Target, the DnaA N-terminal domain-containing protein of Tissierella pigra: MDNKKQEIISLLDTMDNNTLEWLLYLIKLRHKSGDNINYSMNPDVKEIWDKACKLMEVELTEVSYNTWIKGIVPIEIAESNFKLGIVNQFNKEIIERRYIKLIEDALFYVTDINFDVEFIV

Starting antibody Fv, numbered sequentially along each chain: VH: QVQLQQSGPELVRPGVSVKISCKGSGYSFTFYDMHWVKQSHAKSLEWIGVFKIFKGDTNYNQKFKGRATMTVDKSSSTAYMELARLTSEDSAIYYCARSAATSSPFAGMDYWGQGTSVTVSS VL: DIVLTQSPASLAVSLGQRATISCRASESLSFRGRNLLNWFQQKPGQPPKLLISAASTLQSGVPARFIGSGSGTDFSLNIHPVEEDDTAMYFCQQSRTTPWTFGGGTKLEIK

Predicted structure:
Amino acid sequence: MDNKKQEIISLLDTMDNNTLEWLLYLIKLRHKSGDNINYSMNPDVKEIWDKACKLMEVELTEVSYNTWIKGIVPIEIAESNFKLGIVNQFNKEIIERRYIKLIEDALFYVTDINFDVEFIV
Amino acid sequence: QVQLQQSGPELVRPGVSVKISCKGSGYSFTFYDMHWVKQSHAKSLEWIGVFKIFKGDTNYNQKFKGRATMTVDKSSSTAYMELARLTSEDSAIYYCARSAATSSPFAGMDYWGQGTSVTVSS
Amino acid sequence: DIVLTQSPASLAVSLGQRATISCRASESLSFRGRNLLNWFQQKPGQPPKLLISAASTLQSGVPARFIGSGSGTDFSLNIHPVEEDDTAMYFCQQSRTTPWTFGGGTKLEIK
């Protein structure tokens, strides 16, 4: 236990803000629900999201990508539902209004699955 | 400036194969899908298939599956379509056309090559 | 395969008037609130040129007198006012389901 805590602290110093925000979101989600939530660190979820982000980055300005898409955290895929974490309610509202179709299109291209995207604050 | 430059006309005998090239320039080649389309004497257009370059996948019209082979050389930004066991019914103009990967199928085939005429005669 | 039926097969329109070309699909082309039907123009000796994507999205450099409309299975291309340069073949094309398919074409002539 103590060795794992020290290892985590050391790893946190090497992480960028986007990774820290993702980890912080996951930690808060587990804390909020106790041990009842099965957090999926599924490599396929992250891999799929990273591929979709590469496609979206080509279609967006650097400012738009960094402001709205780069900080989105892939949480979980359940059948045709893709859960994405967003830092705050304001960003969620903008992303839902302006970028939901782009996100759905990129995910469809990568997976051939017509996902329902669920944004979690 | 986006360009799709196709290889020149082909005059071939029945039973042989032809391989058509399509070189893309002026855009991010790997982030676009490459389609192949046949246009026959009746002016009818038939979709042969797509090479999804970013994913590395292909999808063939079943009518051409087993005879058409699509390949890509990313380093030269060149797509190829080979059609085997040609008959006179394969005499047509063959086009390559691109579509944006993220916006496919919504953005459409926005740029086309000039076409490659294939004539199959005995 | 989705069959696209264009009508009419040929159309002669006086300069300055309206040309209407119809495309009917054998199945709905709706996907995520968009209709996956494109319109192409083809002049002799040239490749097809994309005019309209997603039923109604005008392509860059295409004049605003080209108007696509429709949804589900019924679509139209309206050209108003028609100009001399509009003499061409016109094709609808669906991208909803592979294989992608084309309509049979409509020849437009300006009188």

All structures and binding effects described here come from computation, and none is an experimental measurement.

## Design 1

Heavy-chain A101I with light-chain F31S and R32M gives far lower predicted affinity than the starting antibody, the first baseline. In that baseline, A101 touches target Y109, F31 rests on target F108, and R32 forms a salt bridge with target E104 and hydrogen bonds with K101 and N114. The variant has no reliable pose. Losing an aromatic ring and a charge together is a plausible cause.

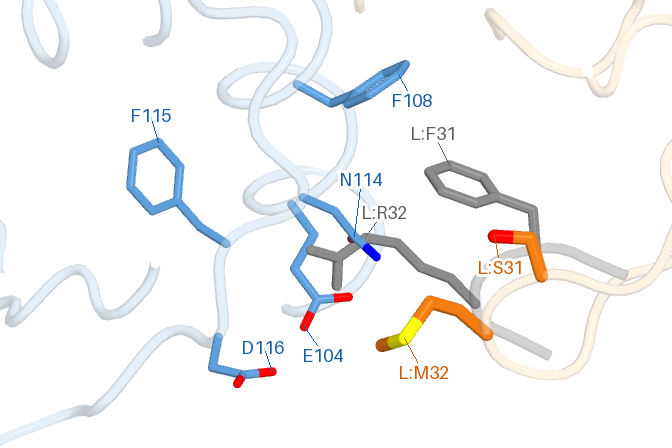
Light-chain R32M and F31S laid onto the earlier pose near target E104, F108 and N114, with old side chains gray, new ones orange and target residues blue. Each close-up shows one of several predicted models, with close polar atoms joined by dashes; the text counts only contacts that most of the models share.

## Design 2

The heavy-chain pair A101V and F106T is far inferior by the score. The mutations add a branched side chain beside target Y109 and remove a ring that lies against target D105. No dependable complex is modelled, so their effects cannot be separated.

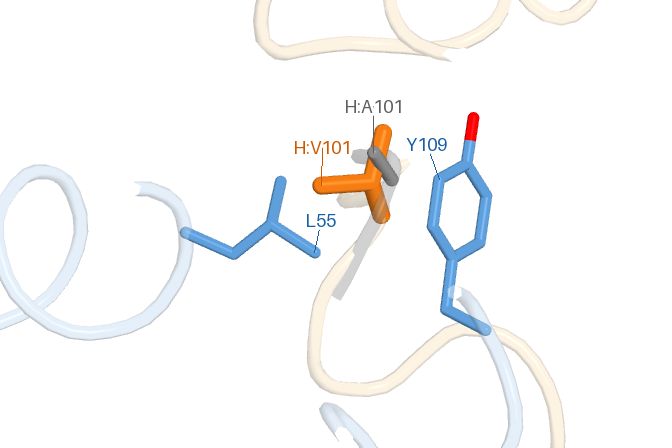
Heavy-chain A101V with target L55 and Y109.

## Design 3

With heavy-chain K52R and T102V, predicted affinity is higher, and this becomes the baseline. R52 keeps the lysine's contact with target Y109 and adds a salt bridge to D112. V102 retains target L55, E59 and A106 and also reaches L102 and D105; swapping a hydroxyl for a methyl probably suits this leucine-lined patch. Heavy-chain K55 gains a hydrogen bond to the target V110 backbone.

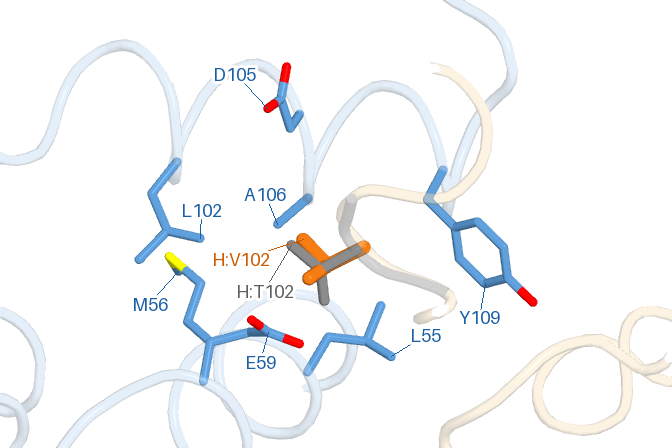
Heavy-chain T102V among target L55, E59, L102, D105 and A106.

## Design 4

Predicted affinity is far lower after heavy-chain F31E and light-chain R32Y. A charge replaces the ring covering target K54, L55 and V58, and tyrosine cannot keep the salt bridge that R32 now makes with target D105. Either could explain why no convincing pose emerges.

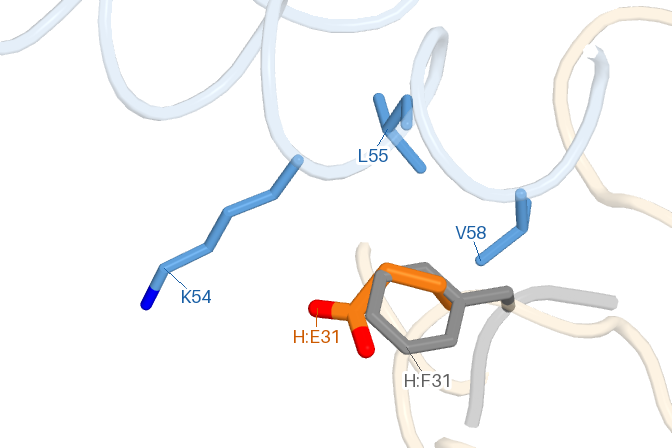
Heavy-chain F31E with target K54, L55 and V58.

## Design 5

Heavy-chain F31N and R52K make a design that is inferior by the score. N31 hydrogen bonds to the target K54 backbone but keeps only V58 of the ring's packing partners. K52 just grazes target Y109 and loses the D112 salt bridge, while heavy-chain K55 loses its bond to target V110. The new hydrogen bond apparently does not repay these losses.

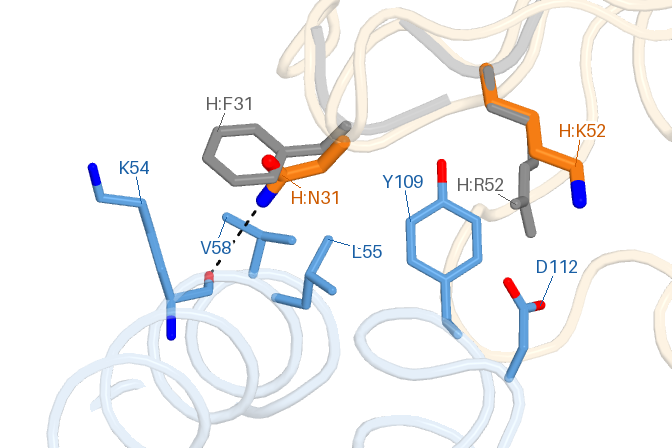
Heavy-chain F31N and R52K with target K54, L55, V58, Y109 and D112.

## Design 6

Heavy-chain D33N plus F54M leaves predicted affinity far lower. In the baseline, D33 hydrogen bonds to target Y109 and F54 spans target K51, K54, L55 and Y109. The variant cannot be placed reliably, perhaps because a neutral amide is a weaker acceptor and methionine lacks the ring's broad face.

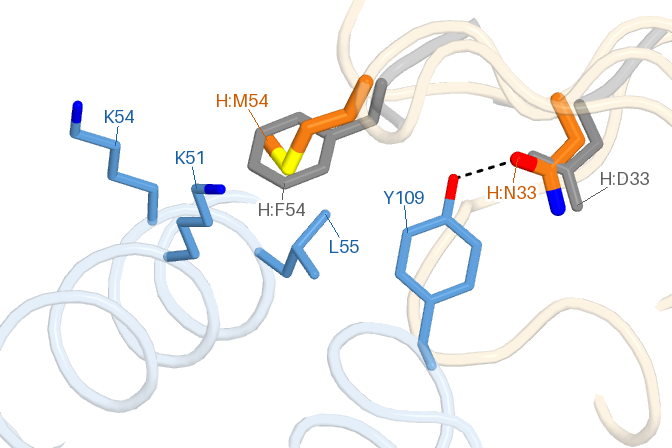
Heavy-chain F54M and D33N with target K51, K54, L55 and Y109.

## Design 7

Combining heavy-chain V102T and S103D is far inferior by the score, and yields no trustworthy pose. S103 has no stable target contact to lose. Since the starting antibody docks with T102, suspicion falls more on the aspartate, which may be repelled by target E59 and D105 around this loop.

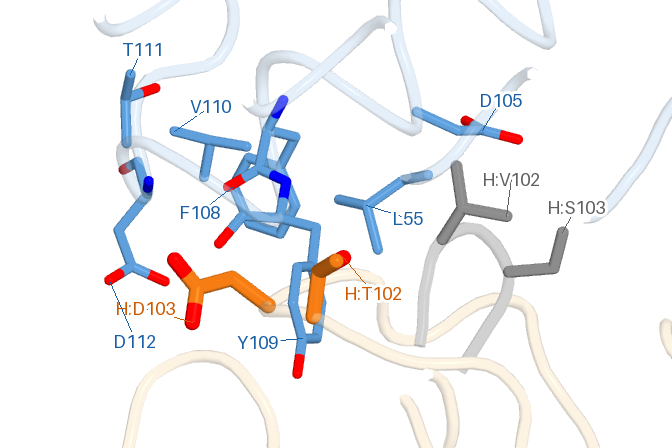
Heavy-chain V102T and S103D laid onto the earlier pose, near target L55, D105, F108 and Y109.

## Design 8

For heavy-chain F31I with R52Y, predicted affinity is lower. I31 touches target V58 but gives up K54 and L55. Y52 hardly meets target Y109 and has no charge to pair with D112. Heavy-chain F54 also loses target K51, and heavy-chain K55 its bond to target V110, suggesting a looser fit across CDR-H2.

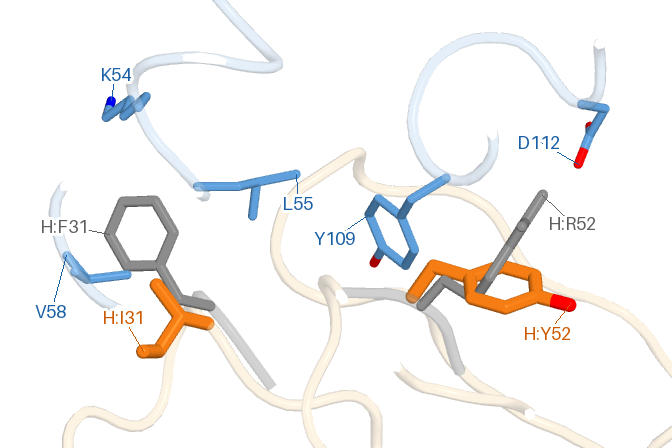
Heavy-chain F31I and R52Y with target K54, L55, V58, Y109 and D112.

## Design 9

Heavy-chain F54Y and K55Y together give far lower predicted affinity, with no credible pose. The first adds a hydroxyl to a well-packed ring. The second removes the amine that bonds to the backbone of target Y109 and V110 and pairs with D112, chemically the more drastic change.

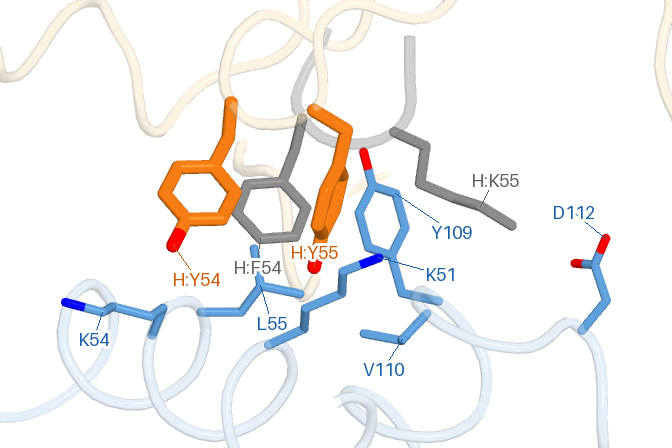
Heavy-chain K55Y and F54Y with target K51, K54, L55, Y109, V110 and D112.

## Design 10

Heavy-chain S28D with P105S is superior by the score and is carried forward. Neither position touches the target consistently before or after, so the contacts do not explain the gain.

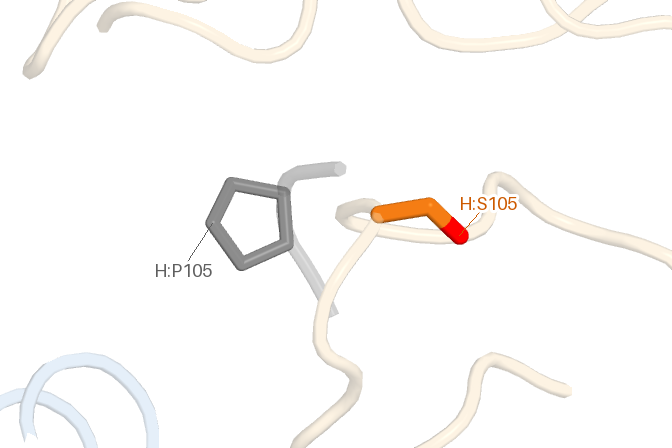
Heavy-chain P105S, with the old binder laid onto the new pose and no target residue near enough to draw.

## Design 11

Heavy-chain F31V, A101P and S103G bring higher predicted affinity and form the next baseline. V31 keeps target K54, L55 and V58, and neighboring heavy-chain Y32 now meets V58. P101 adds target L55 to its Y109 contact, while G103 brushes target E59 and L102. Proline and glycine may shape CDR-H3 to fit more closely, though heavy-chain K55 stops packing against target V110 and light-chain F31 against N114.

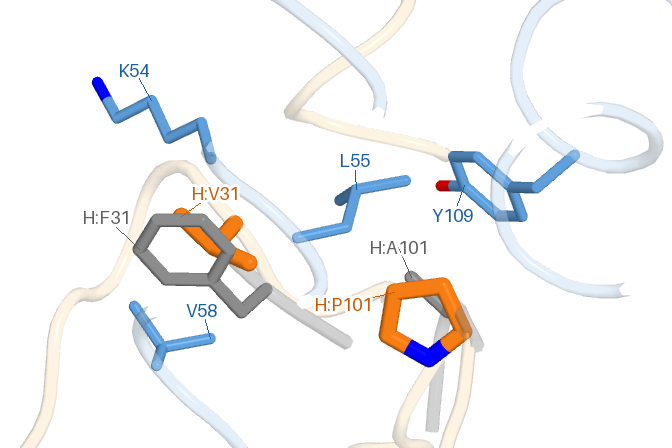
Heavy-chain F31V and A101P with target K54, L55, V58 and Y109.

## Design 12

Heavy-chain G103R with light-chain R32A is far inferior by the score. R103 finds no lasting partner, and heavy-chain V102 loses target L102. A32 only skims target K101, where the arginine packed against target E104 and N114 and paired with D105. Both sites lose contact, so both may contribute.

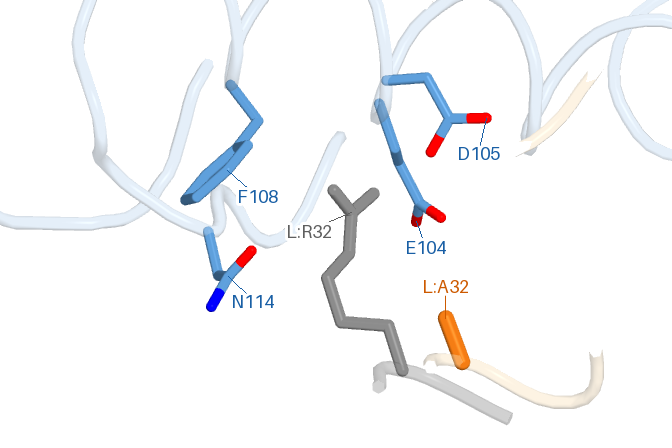
Light-chain R32A with target E104, D105, F108 and N114.

## Design 13

Predicted affinity is higher with heavy-chain I53P and light-chain R34Y, and both enter the baseline. Position 53 stays clear of the target. R34 pairs with target D105 but sits near the positive K101; Y34 packs against both and hydrogen bonds to D105, plausibly easing repulsion, although light-chain R32 now lies near K101. Heavy-chain S104 gains a backbone hydrogen bond to target E59, while heavy-chain V31 loses target L55.

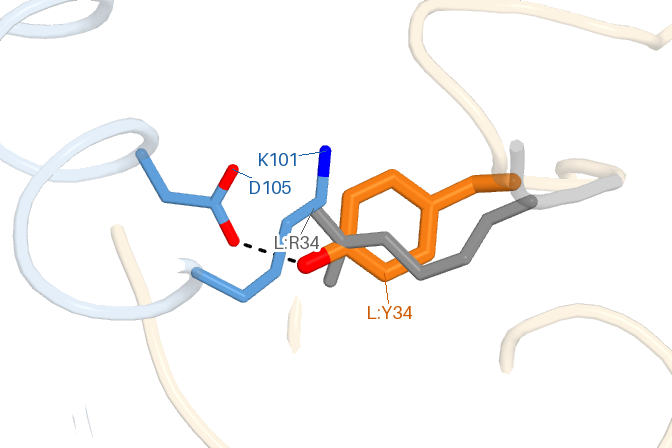
Light-chain R34Y with target K101 and D105.

## Design 14

Reverting with heavy-chain V31F and light-chain Y34R makes predicted affinity far lower. F31 touches the same target K54 and V58 as valine, while R34 regains the D105 salt bridge but faces K101 without packing against it. On the heavy chain, D28 loses a salt bridge it has acquired with target K54, S104 loses its E59 bond, and V102 trades target L55 for E59. These losses seem to outweigh renewed contact between heavy-chain F106 and target D105.

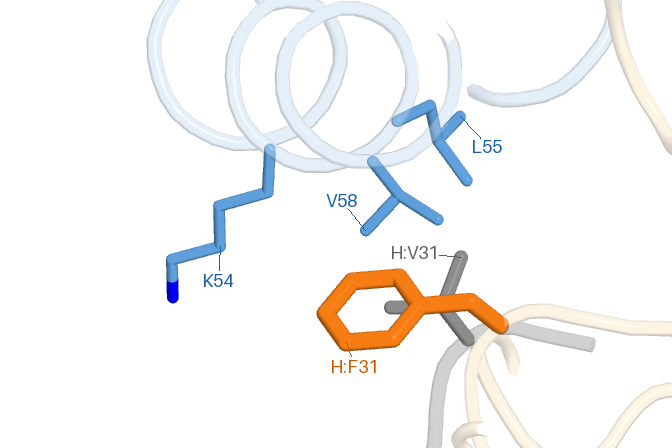
Heavy-chain V31F with target K54, L55 and V58.

## Design 15

The heavy-chain mutations V31D and P101A are far inferior by the score, leaving no reliable pose. Aspartate brings a charge next to target V58, and alanine removes the ring lying against target L55 and Y109. Earlier baselines dock with A101, which points tentatively to D31.

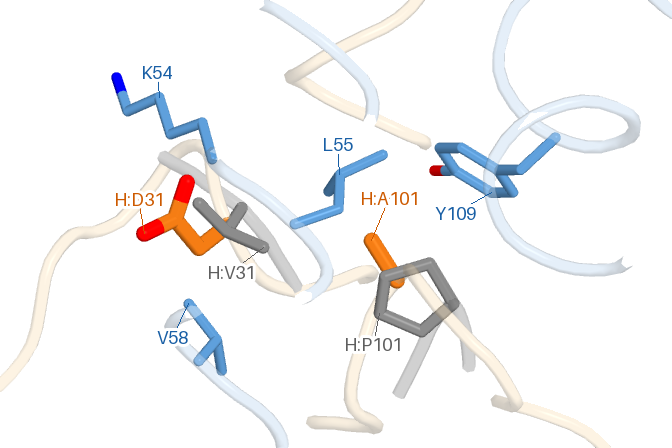
Heavy-chain V31D and P101A with target K54, L55, V58 and Y109.

## Design 16

With heavy-chain D28P and G103M, predicted affinity is far lower. P28 exchanges the salt bridge to target K54 for contact with V58, and M103 loses glycine's light touch on target E59 and L102. Heavy-chain V31, V102 and S104 lose target K54, L102 and E59 respectively, suggesting that both loops are disturbed.

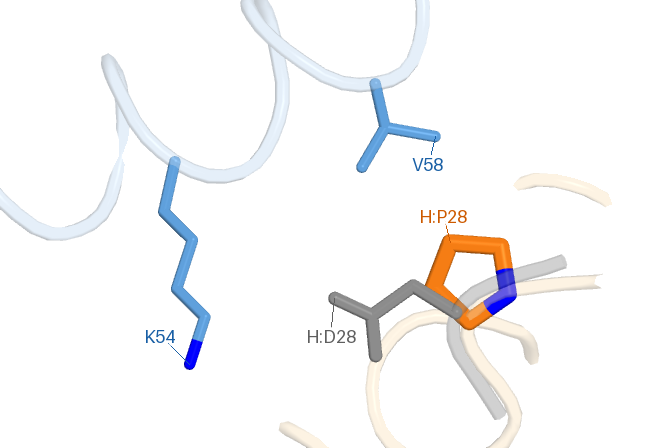
Heavy-chain D28P with target K54 and V58.

## Design 17

Heavy-chain K55L and V102F with light-chain R32H prove far inferior by the score. F102 adds target M56 and E59 to valine's contacts, but L55 in the heavy chain keeps only packing against target Y109, losing the backbone bond and the D112 salt bridge. H32 retains just a backbone bond to target K101. Heavy-chain F54 loses target Y109, and light-chain Y34 stops packing against D105. The extra bulk apparently cannot replace the lost polar anchors.

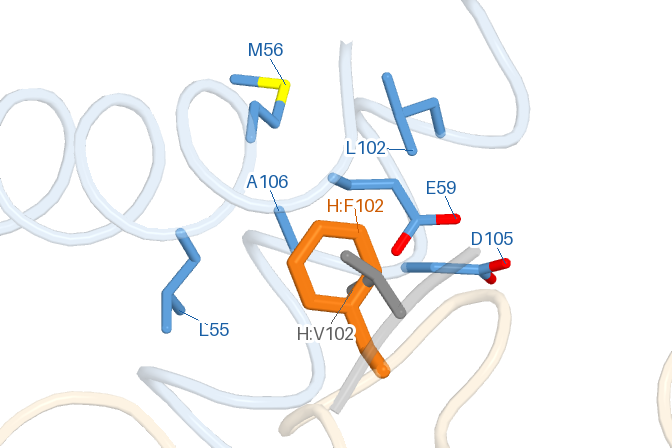
Heavy-chain V102F among target L55, M56, E59, L102, D105 and A106.

## The resulting antibody

Design 13 is the best overall, with a confidently modelled interface and far higher predicted affinity than the start. It carries heavy-chain S28D, F31V, K52R, I53P, A101P, T102V, S103G and P105S, plus light-chain R34Y.

Final sequence: VH: QVQLQQSGPELVRPGVSVKISCKGSGYDFTVYDMHWVKQSHAKSLEWIGVFRPFKGDTNYNQKFKGRATMTVDKSSSTAYMELARLTSEDSAIYYCARSAPVGSSFAGMDYWGQGTSVTVSS VL: DIVLTQSPASLAVSLGQRATISCRASESLSFRGYNLLNWFQQKPGQPPKLLISAASTLQSGVPARFIGSGSGTDFSLNIHPVEEDDTAMYFCQQSRTTPWTFGGGTKLEIK

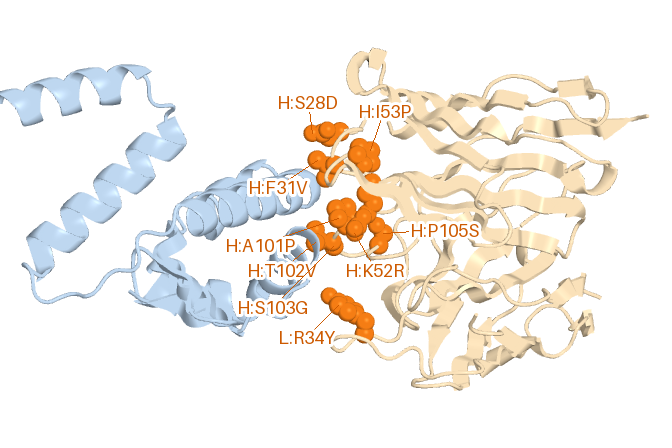
The final complex, with the target pale blue, the binder pale orange and side chains that differ from the start as orange spheres.

## What the target wants

Because mutations always come in groups, these preferences are inferences. The predictions favor surrounding target Y109 with heavy-chain D33 as a hydrogen bond acceptor, F54 as an aromatic face, and R52 and P101 as packing partners. Heavy-chain K55 supplies a positive charge for target D112 and a bond to the Y109 backbone.

For target L55, L102 and A106, they favor a compact hydrophobic residue at heavy-chain 102, followed by glycine. Target K54 and V58 suit valine at heavy-chain 31, with aspartate at 28 pairing with K54. On the light chain, F31 covers target F108, R32 links E104, D105 and N114, and neutral Y34 hydrogen bonds to D105 without repelling K101.

The predictions disfavor designs with acidic residues at heavy-chain 31, branched ones at 101, or charged or long ones at 103. Every design that replaces heavy-chain F54 or K55, or light-chain R32, also has far lower predicted affinity.